# Fitting a nanobody to a CBS domain surface

A surface that mixes charged side chains, hydrophobic patches and exposed backbone poses a chemical problem: a binder must cover the nonpolar parts while finding partners for the polar groups it buries. Here the surface belongs to a CBS domain-containing protein, and the binder is a nanobody. All structures and binding effects are computed, not measured, and may be mistaken.

Target sequence: MKTGTACNRTVFCVDGNESAREASRLMREHHVGDLVITREERGRRVPVGLVTDRDLVLEVLAQDIDPEMVTVGDLFTGPRLITAAVDEDLEDTVHSMRSHGVRRVPVVDKDGALVGIITMDDMLGLMAGQLLDVTRLISRQTEIEVERRQA

Starting nanobody: QVQLVESGGGSVQAGGSLRLSCAASGSTISDYNMGWYRQAPGKQRELVAAILRSGSTNYADFVKGRFTISRDNAKNTVYLQMNSLKPEDTAVYYCKARESIYGGGRAAYDYWGQGTQVTVSS

Here is the predicted structure of the unmutated complex.
Amino acid sequence: MKTGTACNRTVFCVDGNESAREASRLMREHHVGDLVITREERGRRVPVGLVTDRDLVLEVLAQDIDPEMVTVGDLFTGPRLITAAVDEDLEDTVHSMRSHGVRRVPVVDKDGALVGIITMDDMLGLMAGQLLDVTRLISRQTEIEVERRQA
Amino acid sequence: QVQLVESGGGSVQAGGSLRLSCAASGSTISDYNMGWYRQAPGKQRELVAAILRSGSTNYADFVKGRFTISRDNAKNTVYLQMNSLKPEDTAVYYCKARESIYGGGRAAYDYWGQGTQVTVSS
């Protein structure tokens, strides 16, 4: 399965110049726990960072930093942003996330433009669904065999 | 791992100036969000000033306009220039380095120095 097939294509974005306060308001308004920090390049949105509600708590509130006086670009952008290619195998994305210790990554196309986001929760949901299908197959097979023996 | 050593503390009369230094070793400070904190006896440790990896600065309301945080990446050192000192600035001042995080919820760690005493007499 390709990462682009598994990823969530509904993703909320914020410009790096927006304050940490405004990012908090956007998370509340859209009922999301993360935002992709983007920059526009040639009509495309390019991910340059990622900010979560946990990041705001730990890096702004817990650090006694005034959330109106700092931007998300100041805290949560950099050249070491971990991303996944839309056409890479999902297994390679999982390996990359595990080796870098990240629970979510932006997904990009061949030009680096934002396609979506993939999270550990999304992958767990996919795997749990597959396991459930196998369990239902086993249960159905047992039911059929019991019925045949009683016949 | 980063190790931090503060210096420049001491006694000064009200209205005076001090410059605190925080020399780092083991890692390059440009990869960290750096800050100065202070703790007076019987009080909680509080932020004085921060300088983020980006170079942006943030100051507590009580010290804005009197103190300036800066860094020198070539010397791997962060400074706190303290002007117009008041007796209420008397405290132990600590340097902190906090790991920058990039995407995906990686845990960040705090590294603290041992502190330097600042005493401002009336």
């Amino acid at each position: 399965m390709k990462t682009g097939t598994a990823c969530n294509r509904t993703v909320f974005c914020v410009d790096g110049n927006e304050s940490a306060r405004e990012a908090s308001r956007l998370m509340r308004e859209h009922h999301v726990g993360d935002l992709v920090i983007t920059r526009e390049e040639r009509g495309r949105r390019v991910p340059v960072g990622l900010v979560t509600d946990r990041d705001l708590v730990l890096e702004v509130l817990a650090q006694d930093i005034d959330p109106e006086m700092v931007t998300v670009g100041d805290l949560f952008t950099g050249p070491r942003l971990i991303t996944a290619a839309v056409d890479e195998d999902l297994e390679d994305t999982v390996h990359s996330m595990r080796s870098h210790g990240v629970r979510r990554v932006p997904v990009v196309d061949k030009d680096g433009a934002l396609v979506g986001i993939i999270t550990m929760d999304d992958m767990l949901g996919l795997m749990a669904g597959q396991l459930l299908d196998v369990t239902r197959l086993i249960s159905r097979q047992t039911e059929i065999e019991v019925e045949r023996r009683q016949a | 791992q980063v190790q931090l050593v503060e210096s420049g503390g001491g006694s000064v009369q009200a209205g005076g100036s001090l410059r605190l230094s925080c020399a780092a070793s083991g890692s390059t400070i440009s990869d960290y969000n750096m800050g100065w904190y202070r703790q007076a006896p019987g009080k909680q440790r509080e932020l004085v000033a921060a300088i983020l990896r980006s170079g942006s600065t943030n100051y507590a309301d009580f010290v804005k306009g009197r103190f300036t945080i800066s860094r020198d990446n070539a010397k791997n050192t962060v400074y706190l220039q303290m002007n117009s000192l008041k007796p209420e600035d008397t405290a132990v001042y600590y340097c902190k380095a906090r790991e920058s995080i990039y995407g995906g919820g990686r845990a960040a760690y705090d590294y603290w120095g041992q502190g330097t005493q600042v005493t401002v007499s009336s």

Residues are numbered sequentially along each chain, without an antibody numbering scheme. Each candidate carries mutations in the nanobody and is compared with the parent, the best design so far.

## 1. Position 103

The first mutation is G to N at position 103, in CDR3, where the glycine only grazes target L50 and V102. Predicted affinity increases greatly, and this candidate becomes the parent.

The asparagine hydrogen-bonds to the backbone of target I82 and R104 and packs against I82 and V102. Binder Y102 also gains a backbone-to-backbone hydrogen bond with target L50. The small amide probably anchors the loop by satisfying exposed backbone groups.

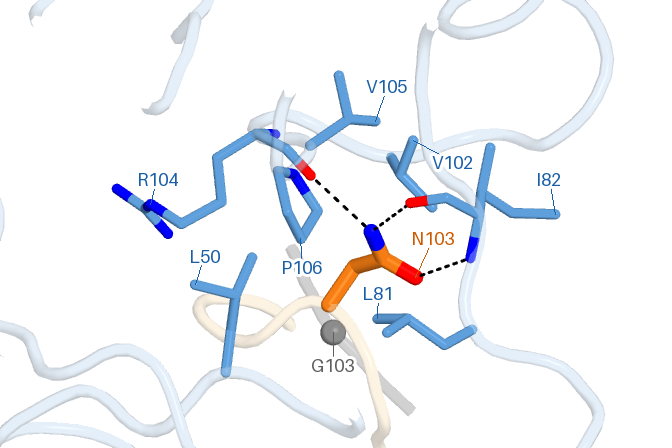
G to N at position 103 near target L50, I82, V102 and R104, with the old side chain gray, the new one orange and target residues blue. Each close-up shows one of several predicted models, with close polar atoms joined by dashes; some don't hold up in repeat predictions, and the text doesn't count them.

## 2. Positions 54 and 108

This candidate combines S to D at position 54 (CDR2) with A to L at position 108 (CDR3). The serine hydrogen-bonds to target D74, while the alanine brushes target E59. It scores far below the parent.

No reliable binding mode emerges. Placing a carboxylate beside D74 could cause repulsion, although this pair cannot separate the two mutations.

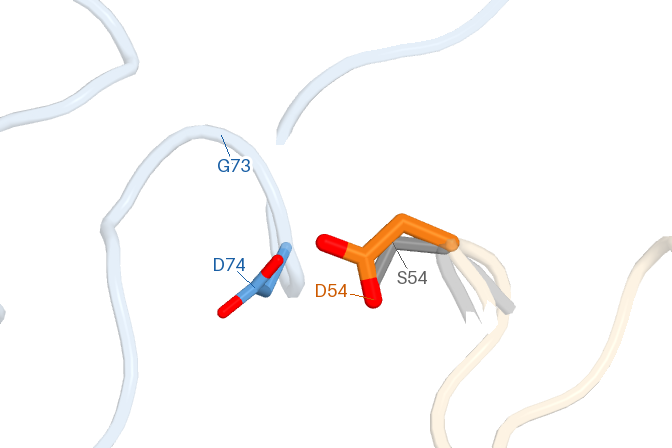
S to D at position 54, overlaid on the parent's pose near target G73 and D74.

## 3. Positions 53, 98 and 108

The mutations are R to M at position 53, R to N at position 98 and A to R at position 108. Binder R53 hydrogen-bonds to the target T77 backbone, R98 forms a salt bridge with target E59, and A108 lies at the edge of E59. Predicted affinity is much lower.

The complex cannot be placed with confidence. Losing the salt bridge is one plausible cause, since asparagine is short and neutral.

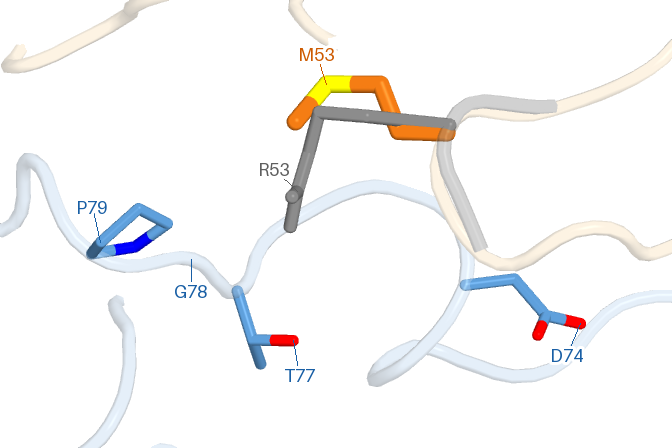
R to M at position 53, overlaid on the parent's pose near target T77, G78 and P79.

## 4. Positions 31, 58 and 105

Next come D to P at position 31, N to L at position 58 and G to P at position 105. The aspartate pairs with target R80, the asparagine rests on target I65, and the glycine backbone hydrogen-bonds to target D55. The combination is computed to be strongly unfavorable.

The nanobody shifts. Its L58 covers target I65, M69 and V70, but the prolines keep neither the salt bridge nor the D55 bond. Proline lacks a backbone NH, which may matter at 105.

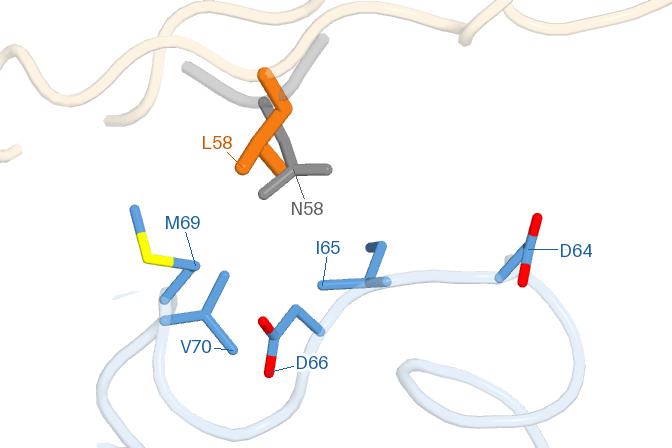
N to L at position 58 beside target I65, M69 and V70.

## 5. Positions 52, 58 and 109

Here the mutations are L to F at position 52, N to V at position 58 and Y to A at position 109. In CDR2, the leucine lies against target D74 and L75, and the asparagine against I65; the tyrosine has no lasting contact. The candidate is a better predicted binder and replaces the parent.

Binder F52 extends to target I65 and V70, V58 adds target M69, and A109 stays clear. Fuller coverage of this hydrophobic patch probably helps, though no single mutation can be credited.

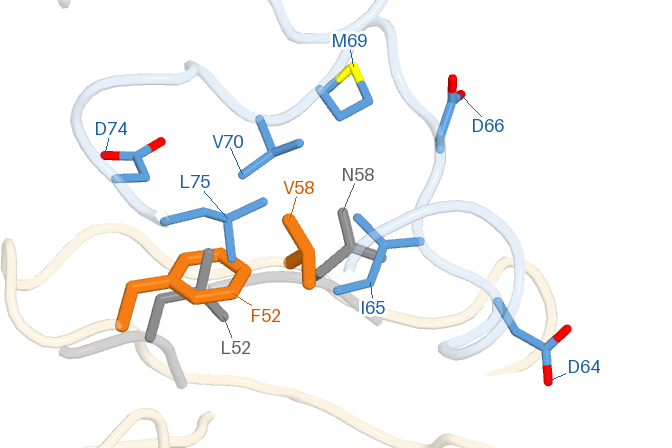
L to F at position 52 and N to V at position 58, with target I65, M69, V70, D74 and L75.

## 6. Positions 33 and 105

N to V at position 33 (CDR1) accompanies G to S at position 105. The asparagine skims target D74 and L75, and the glycine bonds to target D55. Predicted affinity decreases sharply.

The valine makes no stable contact, while the serine keeps the backbone bond and adds hydrogen bonds to target T52 and D55. These contacts do not explain the decline.

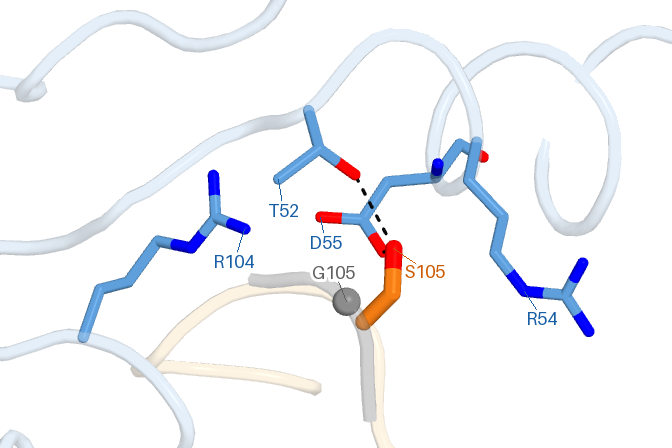
G to S at position 105 among target T52, R54 and D55.

## 7. Positions 54, 56 and 102

This candidate has S to E at position 54, S to G at position 56 and Y to H at position 102. Both serines hydrogen-bond to target D74, and the tyrosine lies across target T77, G78, R80 and L81. It scores below the parent.

Both D74 bonds disappear, and the histidine no longer packs on T77. Leaving the target's carboxylate without its hydroxyl partners is a likely cost.

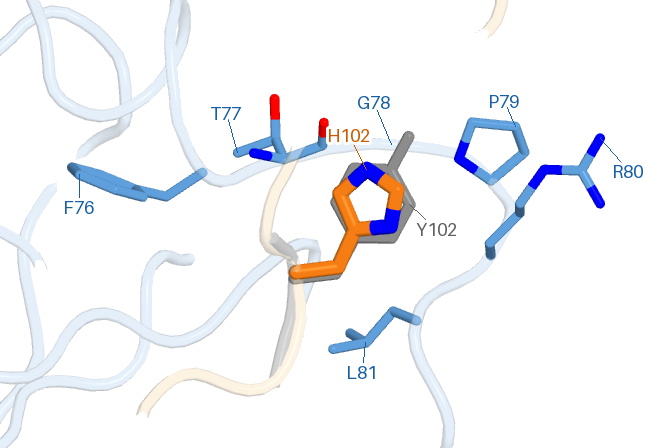
Y to H at position 102 along target T77, G78, R80 and L81.

## 8. Positions 101, 102 and 104

Three CDR3 residues change: I to Y at position 101, Y to F at position 102 and G to S at position 104. The isoleucine contacts target E59, the tyrosine binds the target L50 backbone and the stretch around R80, and the glycine lies loosely near target D55. Predicted affinity is lower.

Neither new ring holds a steady contact, the serine drifts toward target G101, and binder N103 loses its bond to target I82. The loop appears to be reseated.

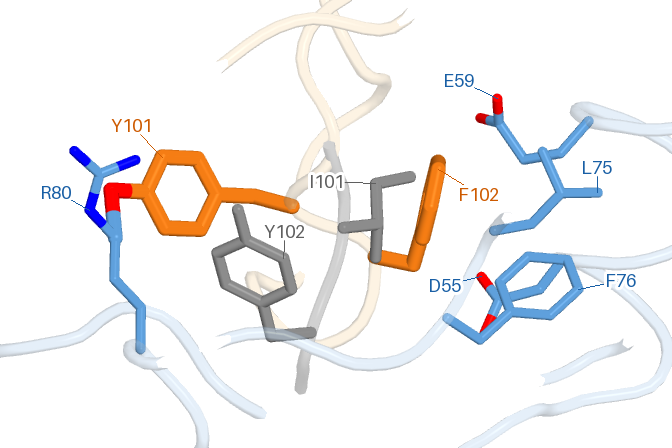
I to Y at position 101 and Y to F at position 102 near target E59, F76 and R80, with the parent overlaid on the new pose.

## 9. Positions 103 and 107

N to G at position 103 is paired with A to P at position 107. The asparagine bridges the backbones of target I82 and R104; the alanine has no regular partner. The result is a poorer predicted binder.

The glycine bonds to the target L50 backbone instead, the proline stays off the target, and binder D31 loses its salt bridge. This agrees with the first candidate in favoring asparagine.

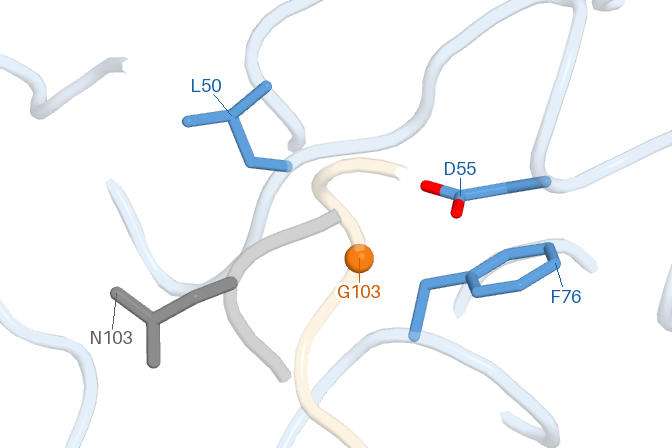
N to G at position 103 near target L50, D55 and F76, with the parent overlaid on the new pose.

## 10. Positions 52 and 102

The mutations are F to Y at position 52 and Y to S at position 102. The old rings cover the target's I65 patch and its stretch from T77 to L81, respectively. Predicted affinity decreases.

Binder Y52 misses target I65, and V58 leaves target M69. The serine hydrogen-bonds to the backbone of target G78 and R80 but packs only against L81. The new polar bonds apparently do not repay the lost packing.

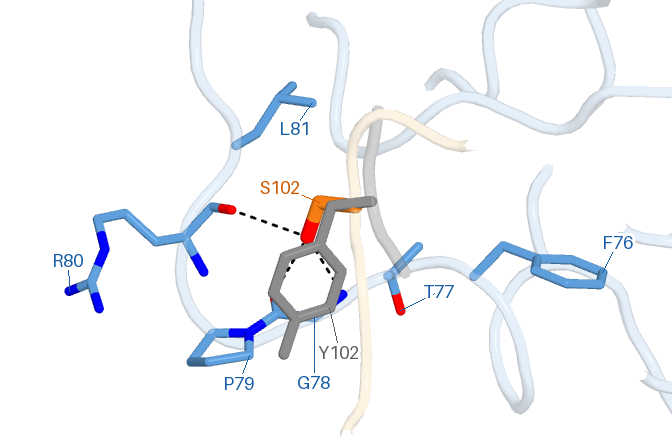
Y to S at position 102 beside target G78, R80 and L81.

## 11. Position 54

S to D at position 54 now appears alone, replacing a hydroxyl bonded to target D74. The mutation is computed to be highly unfavorable.

No dependable pose is found, so this change alone could account for candidate 2. Repulsion from D74 is the likely reason; the longer glutamate in candidate 7 may have more freedom to turn away.

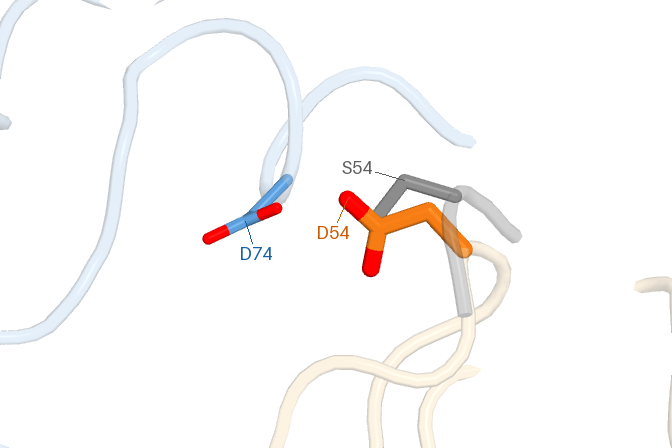
S to D at position 54 next to target D74.

## 12. Positions 52, 56 and 106

This set comprises F to V at position 52, S to G at position 56 and R to L at position 106. The phenylalanine spans the hydrophobic patch, the serine bonds to target D74, and the arginine grazes target D55, H100 and G101. The candidate scores well below the parent.

The valine falls short of target I65 and V70, the glycine loses D74, and the leucine makes only glancing contacts. A weakened CDR2 grip probably contributes.

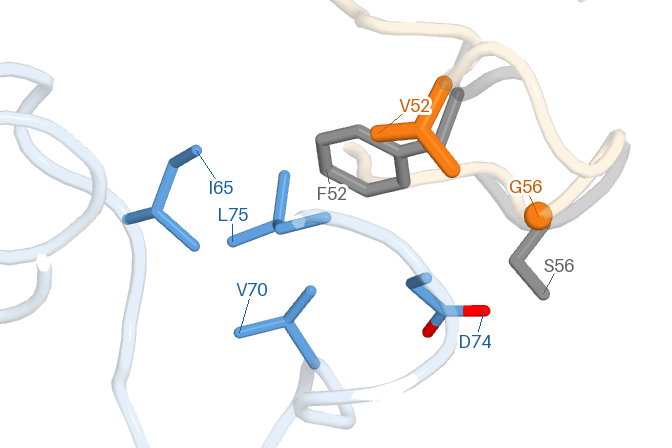
F to V at position 52 and S to G at position 56, with target I65, V70, D74 and L75.

## 13. Positions 98 and 105

R to K at position 98 comes with G to L at position 105. The arginine packs against target E59 and Q63 and pairs with E59; the glycine bonds to target D55. Predicted affinity is far lower.

Lysine keeps the salt bridge without the packing. The leucine loses D55, and binder R106 approaches the similarly charged target R54, suggesting a displaced loop.

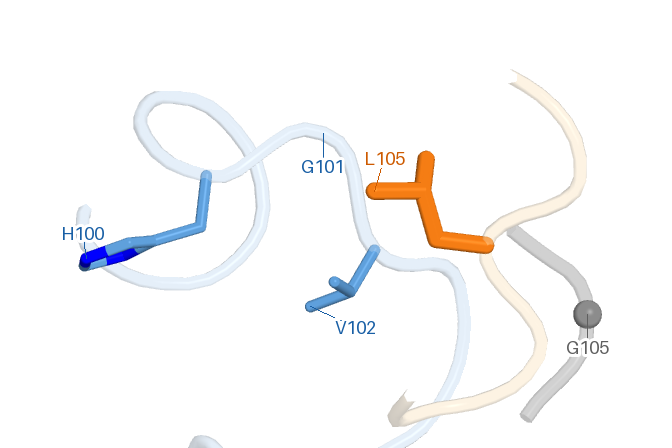
G to L at position 105 near target H100, G101 and V102, with the parent overlaid on the new pose.

## 14. Positions 33, 53 and 101

The mutations are N to Y at position 33, R to Y at position 53 and I to S at position 101. The old residues respectively skim target D74 and L75, bond to the target T77 backbone and contact target E59. This is a much poorer predicted binder.

Binder Y33 hydrogen-bonds to E59 and Y53 rests on target G78 and P79, but S101 sits free and V58 leaves the hydrophobic patch. The bulky rings may disturb the fit elsewhere.

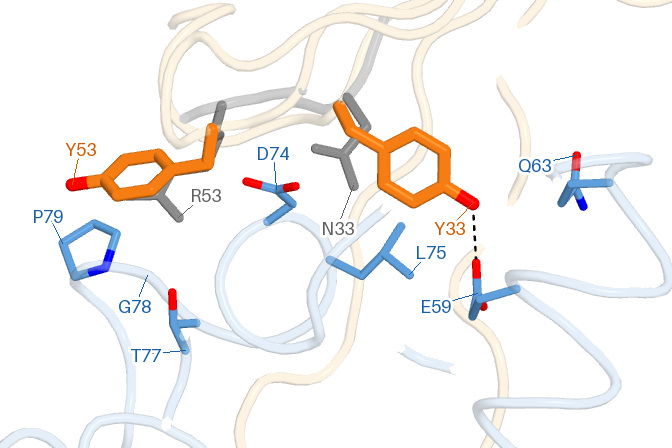
N to Y at position 33 and R to Y at position 53, with target E59, D74, G78 and P79.

## 15. Positions 33 and 102

N to E at position 33 joins Y to D at position 102. The asparagine lies near target D74, and the tyrosine packs around target R80. Predicted affinity decreases steeply.

The binding mode becomes uncertain. Adding negative charge near D74 and removing the aromatic ring could each be responsible.

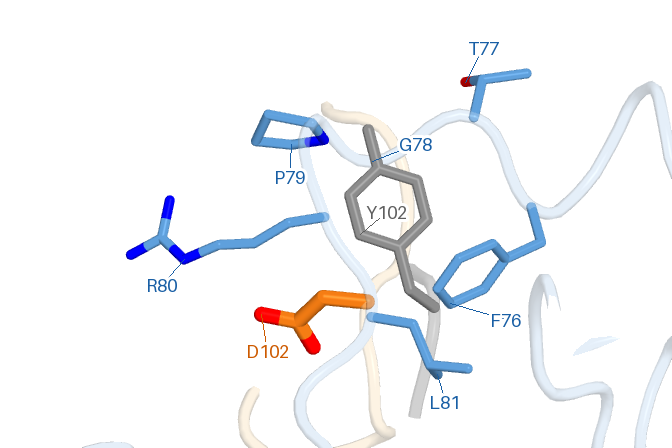
Y to D at position 102 near target T77, G78, R80 and L81.

## 16. Positions 100 and 106

This candidate carries S to I at position 100 and R to G at position 106. The serine has no consistent contact, and the arginine only brushes target D55, H100 and G101. Predicted affinity is higher, making this the new parent.

The isoleucine lightly meets target L75 and F76. The backbones of binder G106 and G104 bond to target R54 and R104, respectively, although some contacts elsewhere lapse. Removing a long cation near R54 may let the loop settle closer, but either mutation could contribute.

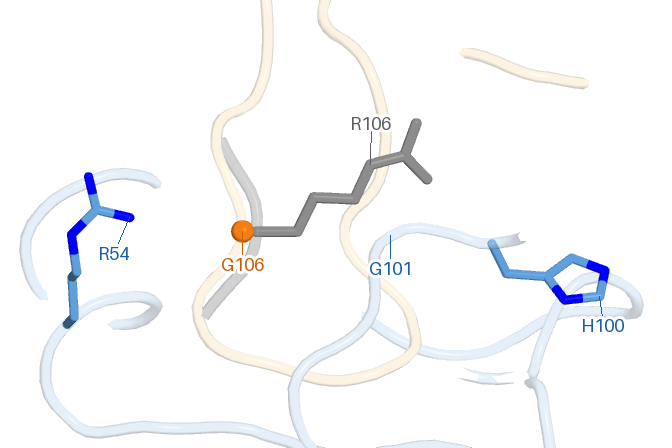
R to G at position 106 near target R54, H100 and G101.

## 17. Position 105

G to L at position 105 is made alone, at the residue whose backbone bonds to target D55. The candidate scores far below the parent.

The leucine packs against target V102, but the D55 bond is gone and binder N103 leaves target L50. Since serine and proline also appear in much poorer candidates, the loop probably needs glycine's small size or conformational freedom.

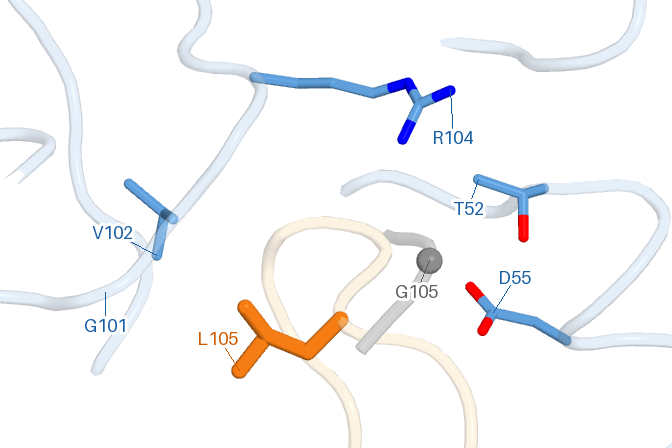
G to L at position 105 among target T52, D55, G101 and V102.

## 18. Position 103

N to R at position 103 replaces the amide that contacts target L50, I82, V102 and R104. The change is computed to be strongly unfavorable.

The arginine retains only the V102 packing, and binder G104 loses its bond to target R104. This side chain is probably too long for the site, and its charge may suit the nearby arginines poorly.

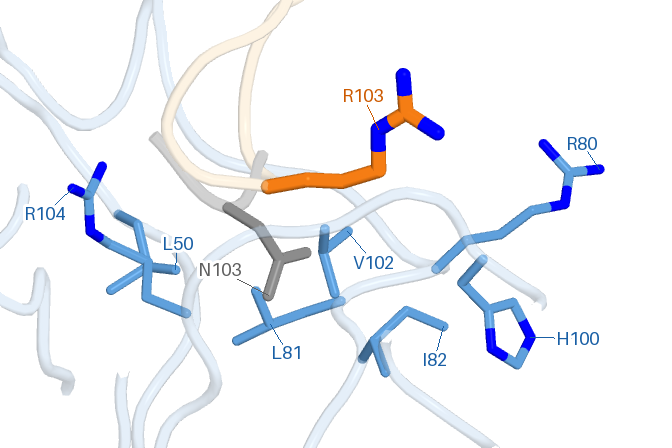
N to R at position 103 among target L50, I82, V102 and R104.

## What this target favors

The best design is candidate 16, whose predicted affinity is far higher than the starting nanobody's and whose interface is modelled with confidence. It carries F52, V58, I100, N103, G106 and A109.

Final nanobody: QVQLVESGGGSVQAGGSLRLSCAASGSTISDYNMGWYRQAPGKQRELVAAIFRSGSTVYADFVKGRFTISRDNAKNTVYLQMNSLKPEDTAVYYCKAREIIYNGGGAAADYWGQGTQVTVSS

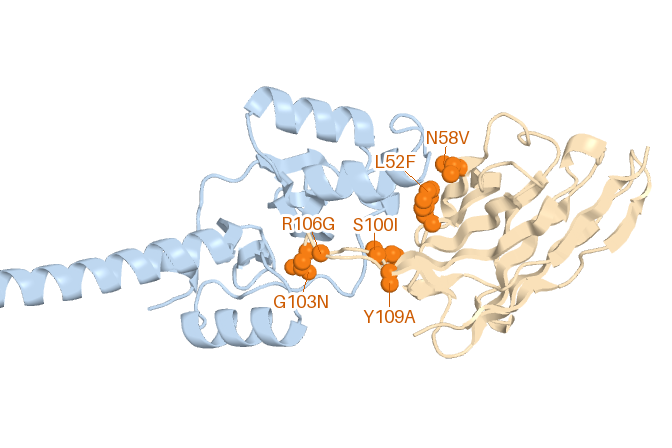
The final complex, with the target pale blue, the nanobody pale orange and side chains that differ from the start as orange spheres.

In CDR3, the predictions favor an asparagine at 103 to engage the backbone of target I82 and R104, followed by glycines whose backbones reach target R104, D55 and R54. Single mutations support N103 and G105 most directly. Binder Y102 appears to supply useful packing around target R80.

In CDR2, they favor nonpolar F52 and V58 over the patch formed by target I65, M69, V70 and L75, with the hydroxyls of S54 and S56 facing target D74. The best design also keeps salt bridges from binder D31 to target R80 and from binder R98 to target E59, plus hydrogen bonds from binder Y37 and K96 to target Q63, though none is tested alone.

The changes to avoid, according to these predictions, are negative charge beside target D74, a long cation at binder position 103 and added bulk at binder position 105.